Antibody Fv against a DUF3892 domain-containing protein: mutation notes

The most distinctive residue at this site is an aspartate held in an exposed loop between a proline and a glycine, a small negative charge that both chains of the antibody reach. The loop belongs to a DUF3892 domain-containing protein from Chloroflexota, the target here. Both the structures and the outcomes below are computed, and no experiment has checked them.

Target sequence: MGTKKLDGLVEAVRYGPDGDIVAVRMYERRGPTYSDSKIISREELVKRLKKGQTIVAGERKMYLASTFQVRFPIRLAGEKGREKLVTTQETPPPHDQLDGVPVF

Starting design, heavy and light variable domains: VH: EVKLEESGGGLVQPGGSLKLSCAASGFTDSIDFMSWVRQTPDKRLELVAATWSDGDDPYYPDSVKGRFTISRDRAKNTLYLQMSSLKSEDTAMYYCTRYLIGSPRLEEYWGQGTLVTVSA VL: DIVMTQSQKFMSTSVGDRVTVTCKASQNINYYLAWYQQKPGQSPKGLIYSASNRYSGVPDRFIGSGSGTDFTLTISNVQSGDLAEYFCQQRYNILLTFGAGTKLELK

The predicted pose of the binder on its target:
């Protein structure tokens, strides 16, 4: 368990009116391979991060076998009960913010 | 200055159609959430359509699903609501709304509304 | 659908008072609750988002609180300009739903 395995890769994000994420489109690790992309709710994403999963923002390179362009880890920041989903922001924003991730 | 202006409301018979427009000005390129909200004569507020700036997967409540269509013209920065099979209960003031999501500060804008009256 | 209930349709108050408007959600909506103010002849104006965050330009006497299913908007030191109708709205899911409103009137 000491190595950083990629459990998921978020390629796109959908925000709600309060600026928080409502859903992400991400690939999931299934043993040695990854699934097709699927829609994951904010609640499920937070749950997976709290279980210690390594989930990153990036893109899949479809013409290169098993290749992801990883940009940033996705993490929880801020007060318990009001954590925000962020990438590299040093100051927690007032709402979720995955910089550089396309909206779908 | 940022402004939203609705138009296209009017008097229409049941079964009729109208197309509402919401012109936005003062906006720069942004990622935002957009919607149409109506207020009926009893002052109740109801979402009738929503979409993201990309126009993916528009959303409708059951009360209007299949009758209303939200769409967008990016070049004109204009949001539309196509309404068909109109009923008397669709009589309301129709507002467009826009939330700037890519901004470091959440911003919310409402237009002044356009009145739709469905009456025999 | 998530039903938002504002149990009081009318509330009477006086300038300088404190009033509390309540809103109850039919399910847990975390903190995804907004408050709107609407004056006669005007469109709704956002006051609070995410239960307790004031929009820019909203006086600090407007205090939103709550989480889960029970939410309040407290207006301290009521001014005559606060006499309006107040609506709550859930933003937990994209099918945004509103309470029926609470009209604040001067005694």
């Amino acid at each position: 368990m000491g190595t950083k395995k990629l459990d998921g890769l978020v390629e796109a994000v959908r925000y709600g009116p309060d600026g928080d994420i409502v859903a992400v489109r991400m690939y999931e690790r299934r043993g040695p391979t990854y699934s097709d992309s699927k829609i994951i709710s904010r609640e499920e994403l937070v749950k997976r991060l709290k279980k210690g999963q390594t989930i990153v923002a990036g893109e899949r390179k479809m013409y290169l076998a098993s290749t992801f362009q990883v940009r940033f880890p996705i993490r929880l920041a801020g007060e318990k009960g009001r954590e925000k989903l962020v990438t590299t922001q040093e100051t927690p924003p007032p709402h979720d913010q995955l910089d550089g991730v396309p909206v779908f | 200055e940022v402004k939203l202006e609705e138009s296209g409301g009017g008097l229409v018979q049941p079964g009729g159609s109208l197309k509402l427009s919401c012109a936005a000005s003062g906006f720069t390129d942004s990622i935002d959430f957009m919607s149409w909200v109506r207020q009926t004569p009893d002052k109740r507020l109801e979402l009738v359509a929503a979409t993201w700036s990309d126009g993916d997967d528009p959303y409708y409540p059951d009360s209007v699903k299949g009758r209303f269509t939200i769409s967008r013209d990016r070049a004109k920065n204009t949001l539309y609501l196509q309404m068909s099979s109109l009923k008397s209960e669709d009589t309301a003031m129709y507002y467009c709304t826009r939330y700037l999501i890519g901004s470091p500060r959440l911003e919310e804008y409402w237009g002044q509304g356009t009145l739709v009256t469905v009456s025999a | 659908d998530i039903v938002m209930t504002q149990s009081q349709k009318f509330m009477s108050t006086s300038v300088g008072d404190r009033v509390t408007v309540t809103c109850k959600a039919s399910q847990n909506i975390n903190y995804y609750l907004a408050w709107y103010q609407q004056k006669p002849g005007q469109s709704p104006k956002g006051l609070i988002y995410s239960a307790s965050n004031r929009y820019s330009g909203v006086p600090d006497r407007f205090i939103g609180s709550g989480s889960g299913t029970d939410f309040t908007l407290t207006i301290s030191n009521v001014q005559s300009g606060d006499l309006a109708e107040y609506f709550c709205q859930q933003r937990y899911n994209i099918l945004l739903t509103f309470g029926a409103g609470t009209k604040l009137e001067l005694k």

Residues are numbered sequentially along each chain. The aspartate is target D18, flanked by P17 and G19, with D20 close by. In the starting model, light-chain Y32, S50 and R91 and heavy-chain L106 all contact D18. The heavy chain also covers target R14 and Y15 and reaches V103 near the target's C-terminus, while light-chain Y31 meets D20, R82 and K84.

The first mutant carries the light-chain mutation S50H, in CDR-L2. It ranks far lower than the starting design, which stays the best design so far. S50 hydrogen-bonds to D18 through its side chain, and its backbone bonds to D18 and R82. With histidine the model finds no reliable placement, so there are no new contacts to read. Histidine is much bulkier than serine, and probably does not fit so close to the loop.

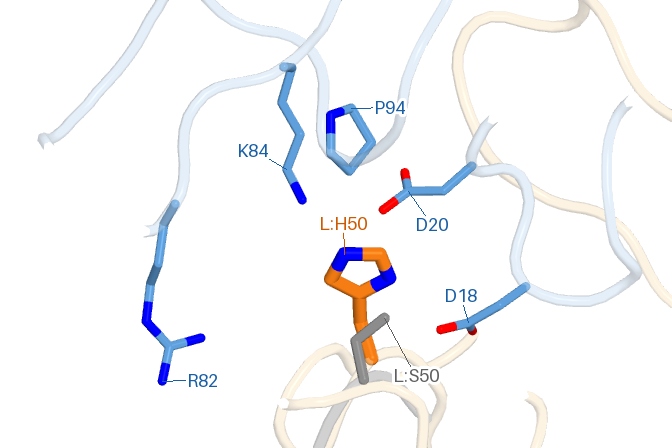
Light-chain S50H near target D18, D20 and R82, with the old side chain in gray, the new one in orange and the target in blue. These views use one predicted model apiece and draw its polar contacts as dashes; the text goes by what most predictions agree on, which may be fewer bonds.

The next mutant has the light-chain mutation Y31G, in CDR-L1. Predicted binding is far weaker, and the mutation is dropped. Y31 hydrogen-bonds to target D20 and K84 and lies against R82. Glycine has no side chain to do any of this, which may be why the complex is no longer placed with confidence.

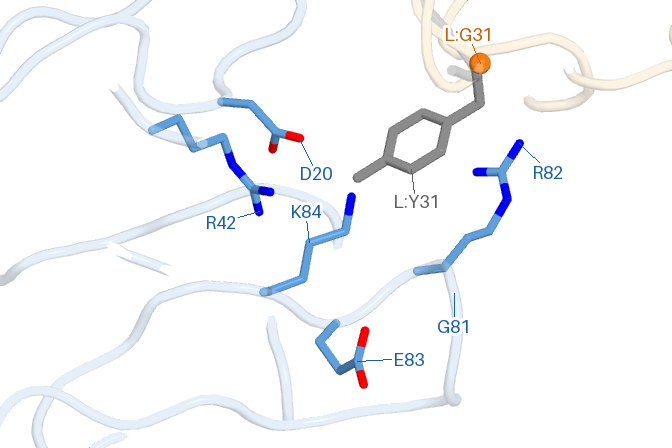
Light-chain Y31G, laid onto the earlier design's pose, near target D20, R82 and K84.

In the heavy chain, the mutation D54L falls in CDR-H2. This mutant comes out ahead in the prediction and becomes the best design so far. D54 only grazes target V103 and F104, whereas L54 sits firmly against both. Those two residues are hydrophobic, so a greasy side chain likely suits them better than a charged one.

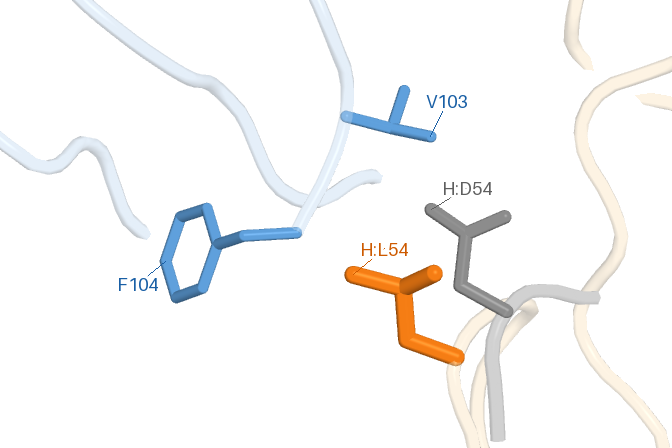
Heavy-chain D54L near target V103 and F104.

Light-chain Y49D changes a framework residue beside CDR-L2. The mutation is predicted to impair binding badly, and D54L alone is kept. Y49 makes only slight contact with target D18, so little seems to be at stake, yet the mutant has no dependable pose. A likely reason is charge: an aspartate here would face another aspartate.

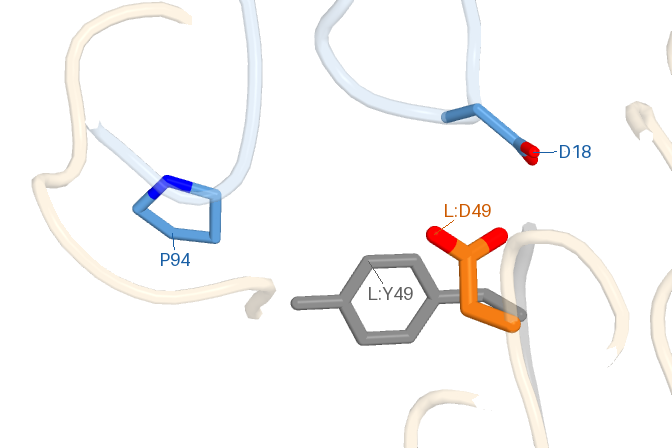
Light-chain Y49D, laid onto the earlier design's pose, near target D18 and P94.

Heavy-chain I101Q, in CDR-H3, gives a mutant that ranks level with the best design so far, and it is not carried forward. I101 rests against target Y15 and G19, and Q101 holds no steady contact. Around it, heavy-chain L106 gives up P17 but gains G19, and light-chain Y49 settles against D18. These small gains may offset the loss of the isoleucine's contacts.

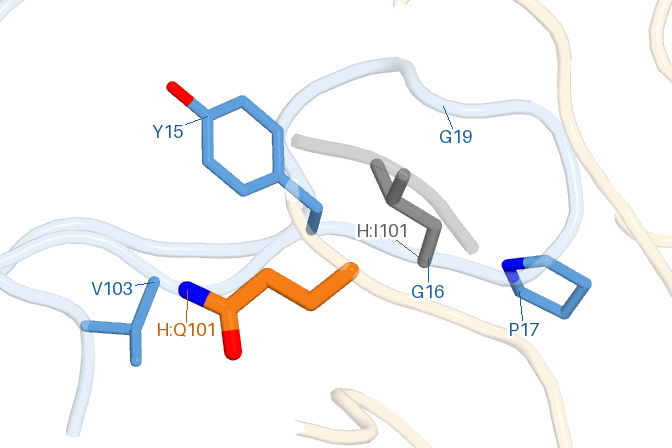
Heavy-chain I101Q near target Y15, P17 and G19.

Two mutations come together in the next mutant, heavy-chain D57G in CDR-H2 and light-chain N30S in CDR-L1. Predicted binding is much weaker, and neither is kept. D57 forms a salt bridge with target R14, which glycine cannot make, while N30 has no steady contact to lose. The missing charge pair is the more obvious suspect, but the two mutations are never separated, so the blame stays open.

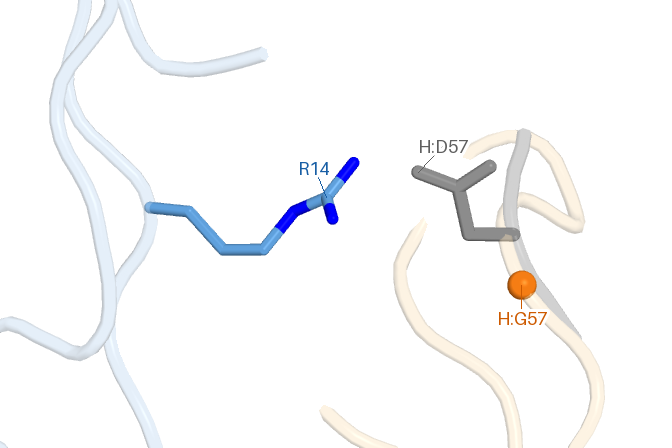
Heavy-chain D57G near target R14.

Another pair follows: I101T in the heavy chain and R91N in CDR-L3 of the light chain. This mutant falls far behind in the prediction, and the best design so far is unchanged. I101 covers Y15 and G19; R91 lies along P17 and D18 and forms a salt bridge with D18. Asparagine carries no charge to pair with D18, and threonine is smaller than isoleucine. Either change could contribute, and with no trustworthy pose the model cannot say which matters more.

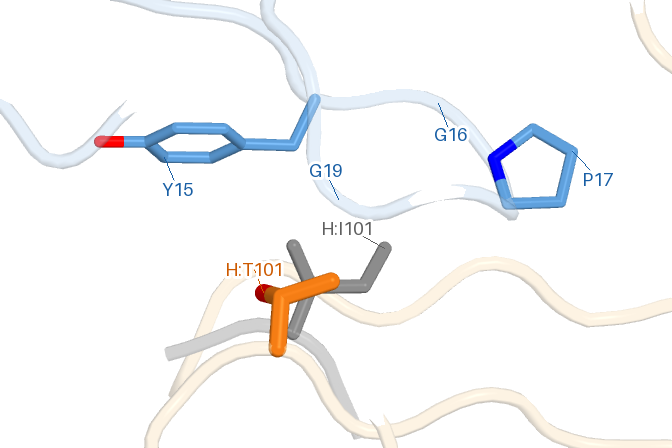
Heavy-chain I101T, laid onto the earlier design's pose, near target Y15, P17 and G19.

The heavy-chain mutation S103R is in CDR-H3. It brings a predicted gain, and the mutant becomes the best design so far, now with L54 and R103. The contacts do not explain why. The backbone of S103 hydrogen-bonds to target H95, while R103 merely brushes that residue; heavy-chain I31 also loses Y15, and I101 loses G19.

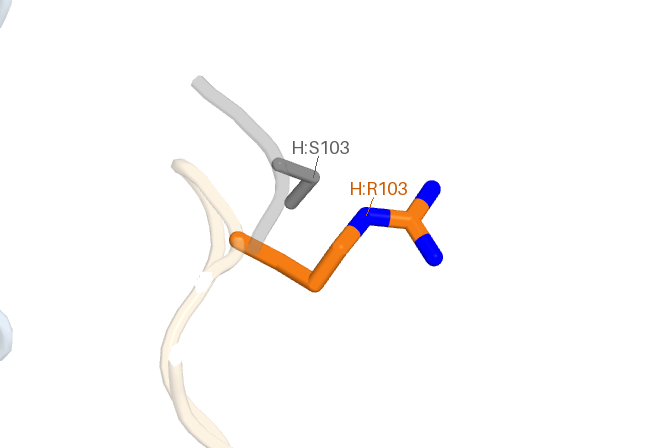
Heavy-chain S103R, with no target residue close enough to be drawn.

Light-chain Y32V, in CDR-L1, makes a mutant that ranks far lower, and Y32 is retained. The tyrosine lies against target D18 and D20 and hydrogen-bonds to D20. Valine is smaller and has no polar group to bond with an aspartate, a plausible reason why the model cannot place this mutant securely.

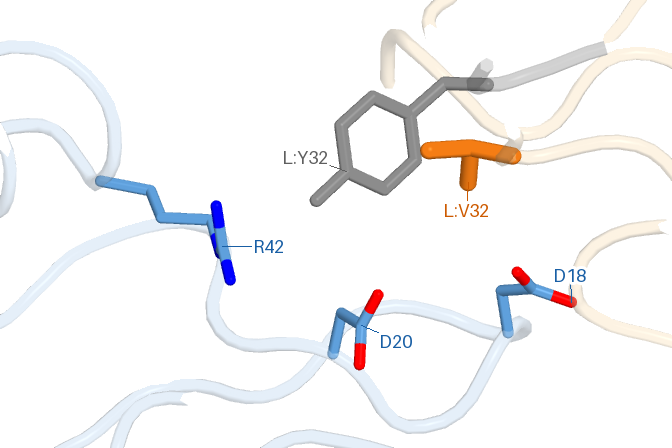
Light-chain Y32V near target D18, D20 and R42.

Light-chain position 50 is mutated again, this time as S50E. The mutant is predicted to bind far more weakly, and S50 stays. In the current best, the serine hydrogen-bonds to D18 through both its side chain and its backbone. Glutamate is larger and also negative, so it probably both crowds and repels the aspartate. No reliable pose comes out.

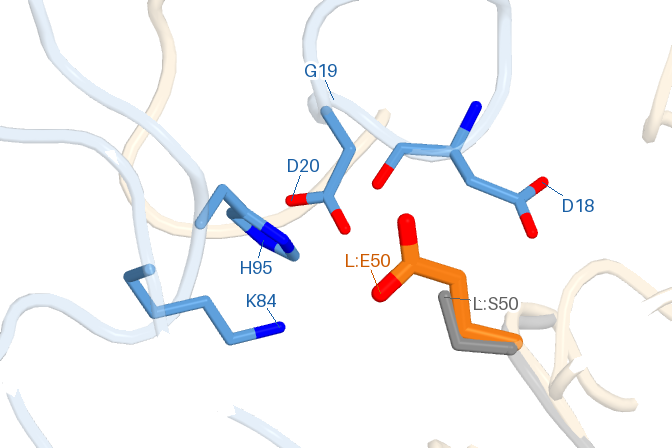
Light-chain S50E, laid onto the earlier design's pose, near target D18, D20 and K84.

The light-chain mutations Y31T and Y32S are made together. The result is a large predicted loss, and both tyrosines stay. Y31 bonds to D20 and K84 and covers R82; Y32 bonds to D20 and lies against D18 and D20. Threonine and serine each keep a hydroxyl but lose the aromatic ring, which suggests that a hydroxyl alone is not enough. This mutant cannot divide the loss between the two positions, and its pose is not dependable either.

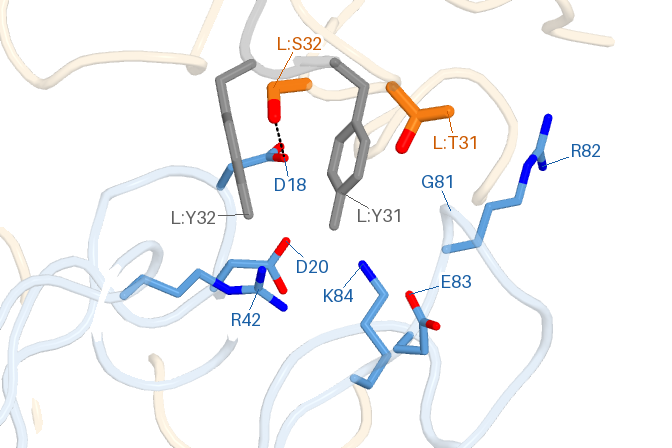
Light-chain Y31T and Y32S near target D18, D20, R82 and K84.

Heavy-chain P104Q sits next to R103 in CDR-H3. The mutant ranks higher and becomes the best design so far, adding Q104 to L54 and R103. The backbone of P104 hydrogen-bonds to target H95; Q104 itself has only a light contact with P94. The backbone bond to H95 now comes from heavy-chain G102, while I31 regains Y15 and I101 regains G19. The gain may therefore come from how the loop settles rather than from the glutamine side chain.

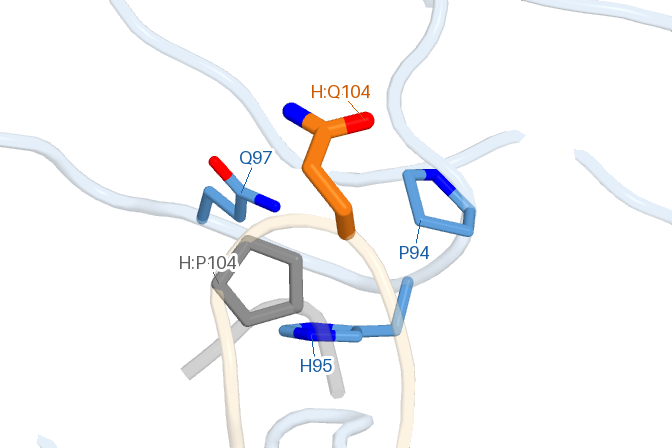
Heavy-chain P104Q near target P94, H95 and Q97.

Heavy-chain Y99N and L106V, both in CDR-H3, are tried as a pair. Together they are predicted to improve binding, and both are carried forward. Y99 lies against target P17; N99 still does, and its side chain also hydrogen-bonds to the P17 backbone. L106 rests against D18 and G19, while the smaller V106 has only faint contacts with P17, D18, G19 and H95. The new hydrogen bond is a reasonable explanation, but the mutations are not tested apart, so the credit is shared.

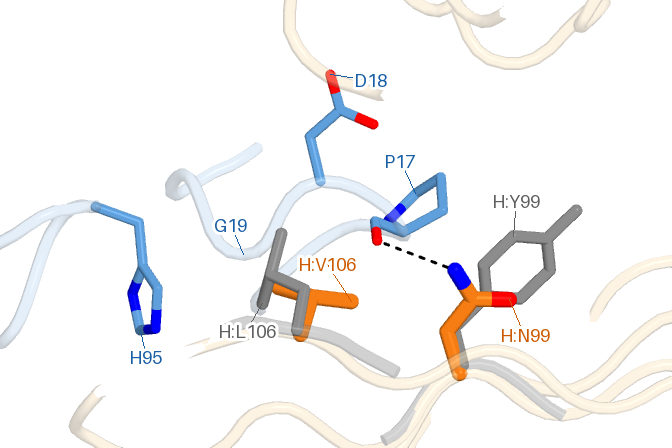
Heavy-chain L106V and Y99N near target P17, D18, G19 and H95.

The heavy-chain mutations P58T, in CDR-H2, and L100V, in CDR-H3, also arrive together. The mutant comes out behind in the prediction, by a plain margin, and is set aside. Neither position has a steady target contact before or after. Nearby, W52 gains a hydrogen bond to the Y15 backbone but loses V22, D57 now lies against R14, and L54 loses F104. With gains and losses mixed, the contacts do not settle the cause.

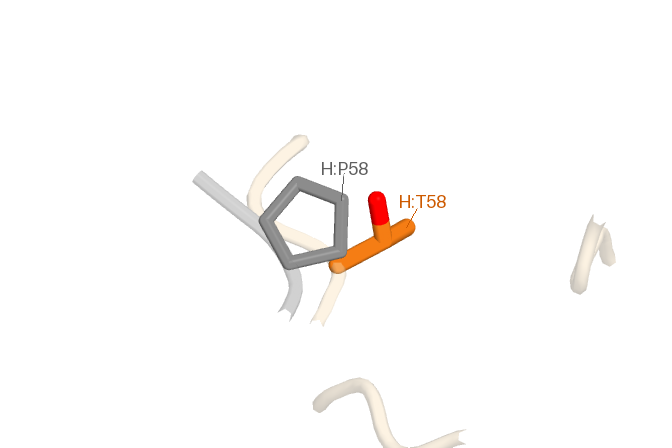
Heavy-chain P58T, with no target residue close enough to be drawn.

Heavy-chain G102L makes almost no difference: predicted binding is about equal, and G102 is kept. Its backbone hydrogen bond to target H95 survives in L102, and the only change noted elsewhere is that W52 loses V22. Since the backbone makes the contact, the side chain probably matters little here.

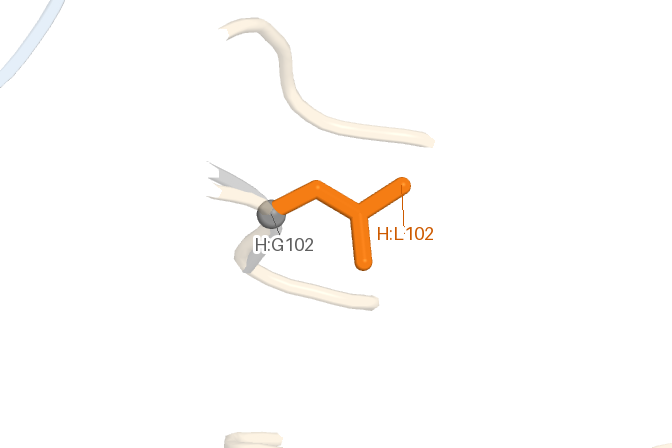
Heavy-chain G102L, with no target residue close enough to be drawn.

Light-chain R91L tests the CDR-L3 arginine by itself. The mutant ranks far lower, and R91 remains. L91 still lies against P17 and D18, but the salt bridge with D18 is gone. Other contacts shift too: S50 loses its backbone bond to D18, and heavy-chain R103 loses a hydrogen bond to Q97, while W52 trades V22 for a bond to the Y15 backbone and Y32 gains one to R42. The likeliest reason for the drop is the lost positive charge beside D18, since the packing survives.

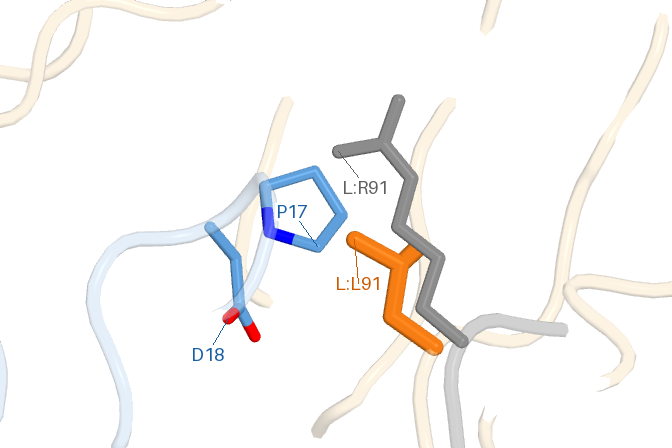
Light-chain R91L near target P17 and D18.

Heavy-chain V106I is combined with light-chain Y49D. Predicted binding is far weaker, and neither mutation is kept. I106 actually sits more firmly against D18, G19 and H95 than V106 does. D49, however, loses the contact Y49 has with D18, and both the S50 backbone bond and the R91 salt bridge to D18 disappear. A second negative charge near D18 would fit this, as it fits the earlier Y49D mutant, but V106I is never tested alone.

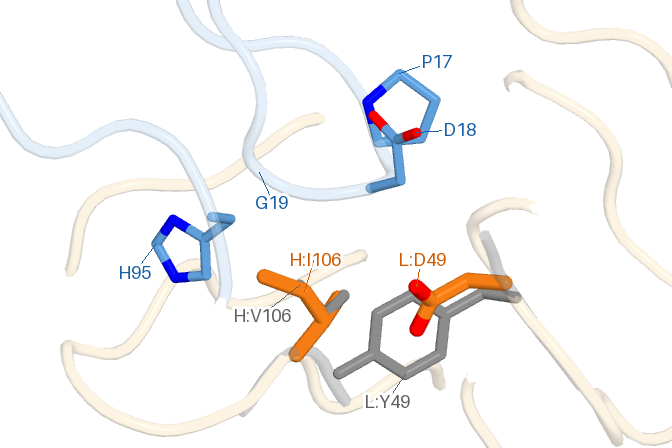
Heavy-chain V106I and light-chain Y49D near target P17, D18, G19 and H95.

The overall best is therefore the design with heavy-chain D54L, Y99N, S103R, P104Q and L106V, and an unchanged light chain. It ranks far higher than the starting design, and its interface is modelled with confidence. In this final model R103 forms a salt bridge with target D99 and hydrogen bonds with Q97.

Final design, heavy and light variable domains: VH: EVKLEESGGGLVQPGGSLKLSCAASGFTDSIDFMSWVRQTPDKRLELVAATWSLGDDPYYPDSVKGRFTISRDRAKNTLYLQMSSLKSEDTAMYYCTRNLIGRQRVEEYWGQGTLVTVSA VL: DIVMTQSQKFMSTSVGDRVTVTCKASQNINYYLAWYQQKPGQSPKGLIYSASNRYSGVPDRFIGSGSGTDFTLTISNVQSGDLAEYFCQQRYNILLTFGAGTKLELK

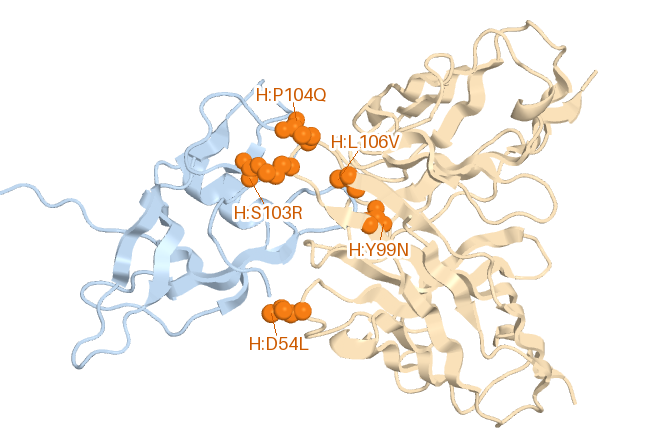
The whole final complex, with the target in pale blue, the binder in pale orange and the side chains that differ from the start as orange spheres.

What this target wants, as far as the predictions favor anything, is a light chain built around D18 and D20. Position 91 needs a positive side chain: leucine keeps the packing and still falls far behind. Position 50 wants something small, since histidine and glutamate both fail. Positions 31 and 32 favor tyrosine, which offers a ring and a hydroxyl together; glycine at 31 and valine at 32 each fail alone. At 49, aspartate should be avoided, and extra negative charge near D18 looks risky in general.

On the heavy chain, position 54 favors a greasy side chain against V103 and F104, and position 103 favors arginine, which ends up paired with D99. An acid at 57 matches R14, though its loss is seen only alongside another mutation. Asparagine at 99 and valine at 106 are favored as a pair, with their shares unknown. Glutamine at 104 is favored too, though its own contact is slight. Position 101 tolerates glutamine, and 102 tolerates leucine because its backbone does the work. Positions 58 and 100 are best left alone together, even though neither touches the target. Heavy-chain I31, F33 and W52 also line the interface, but they are never mutated, so their importance is untested.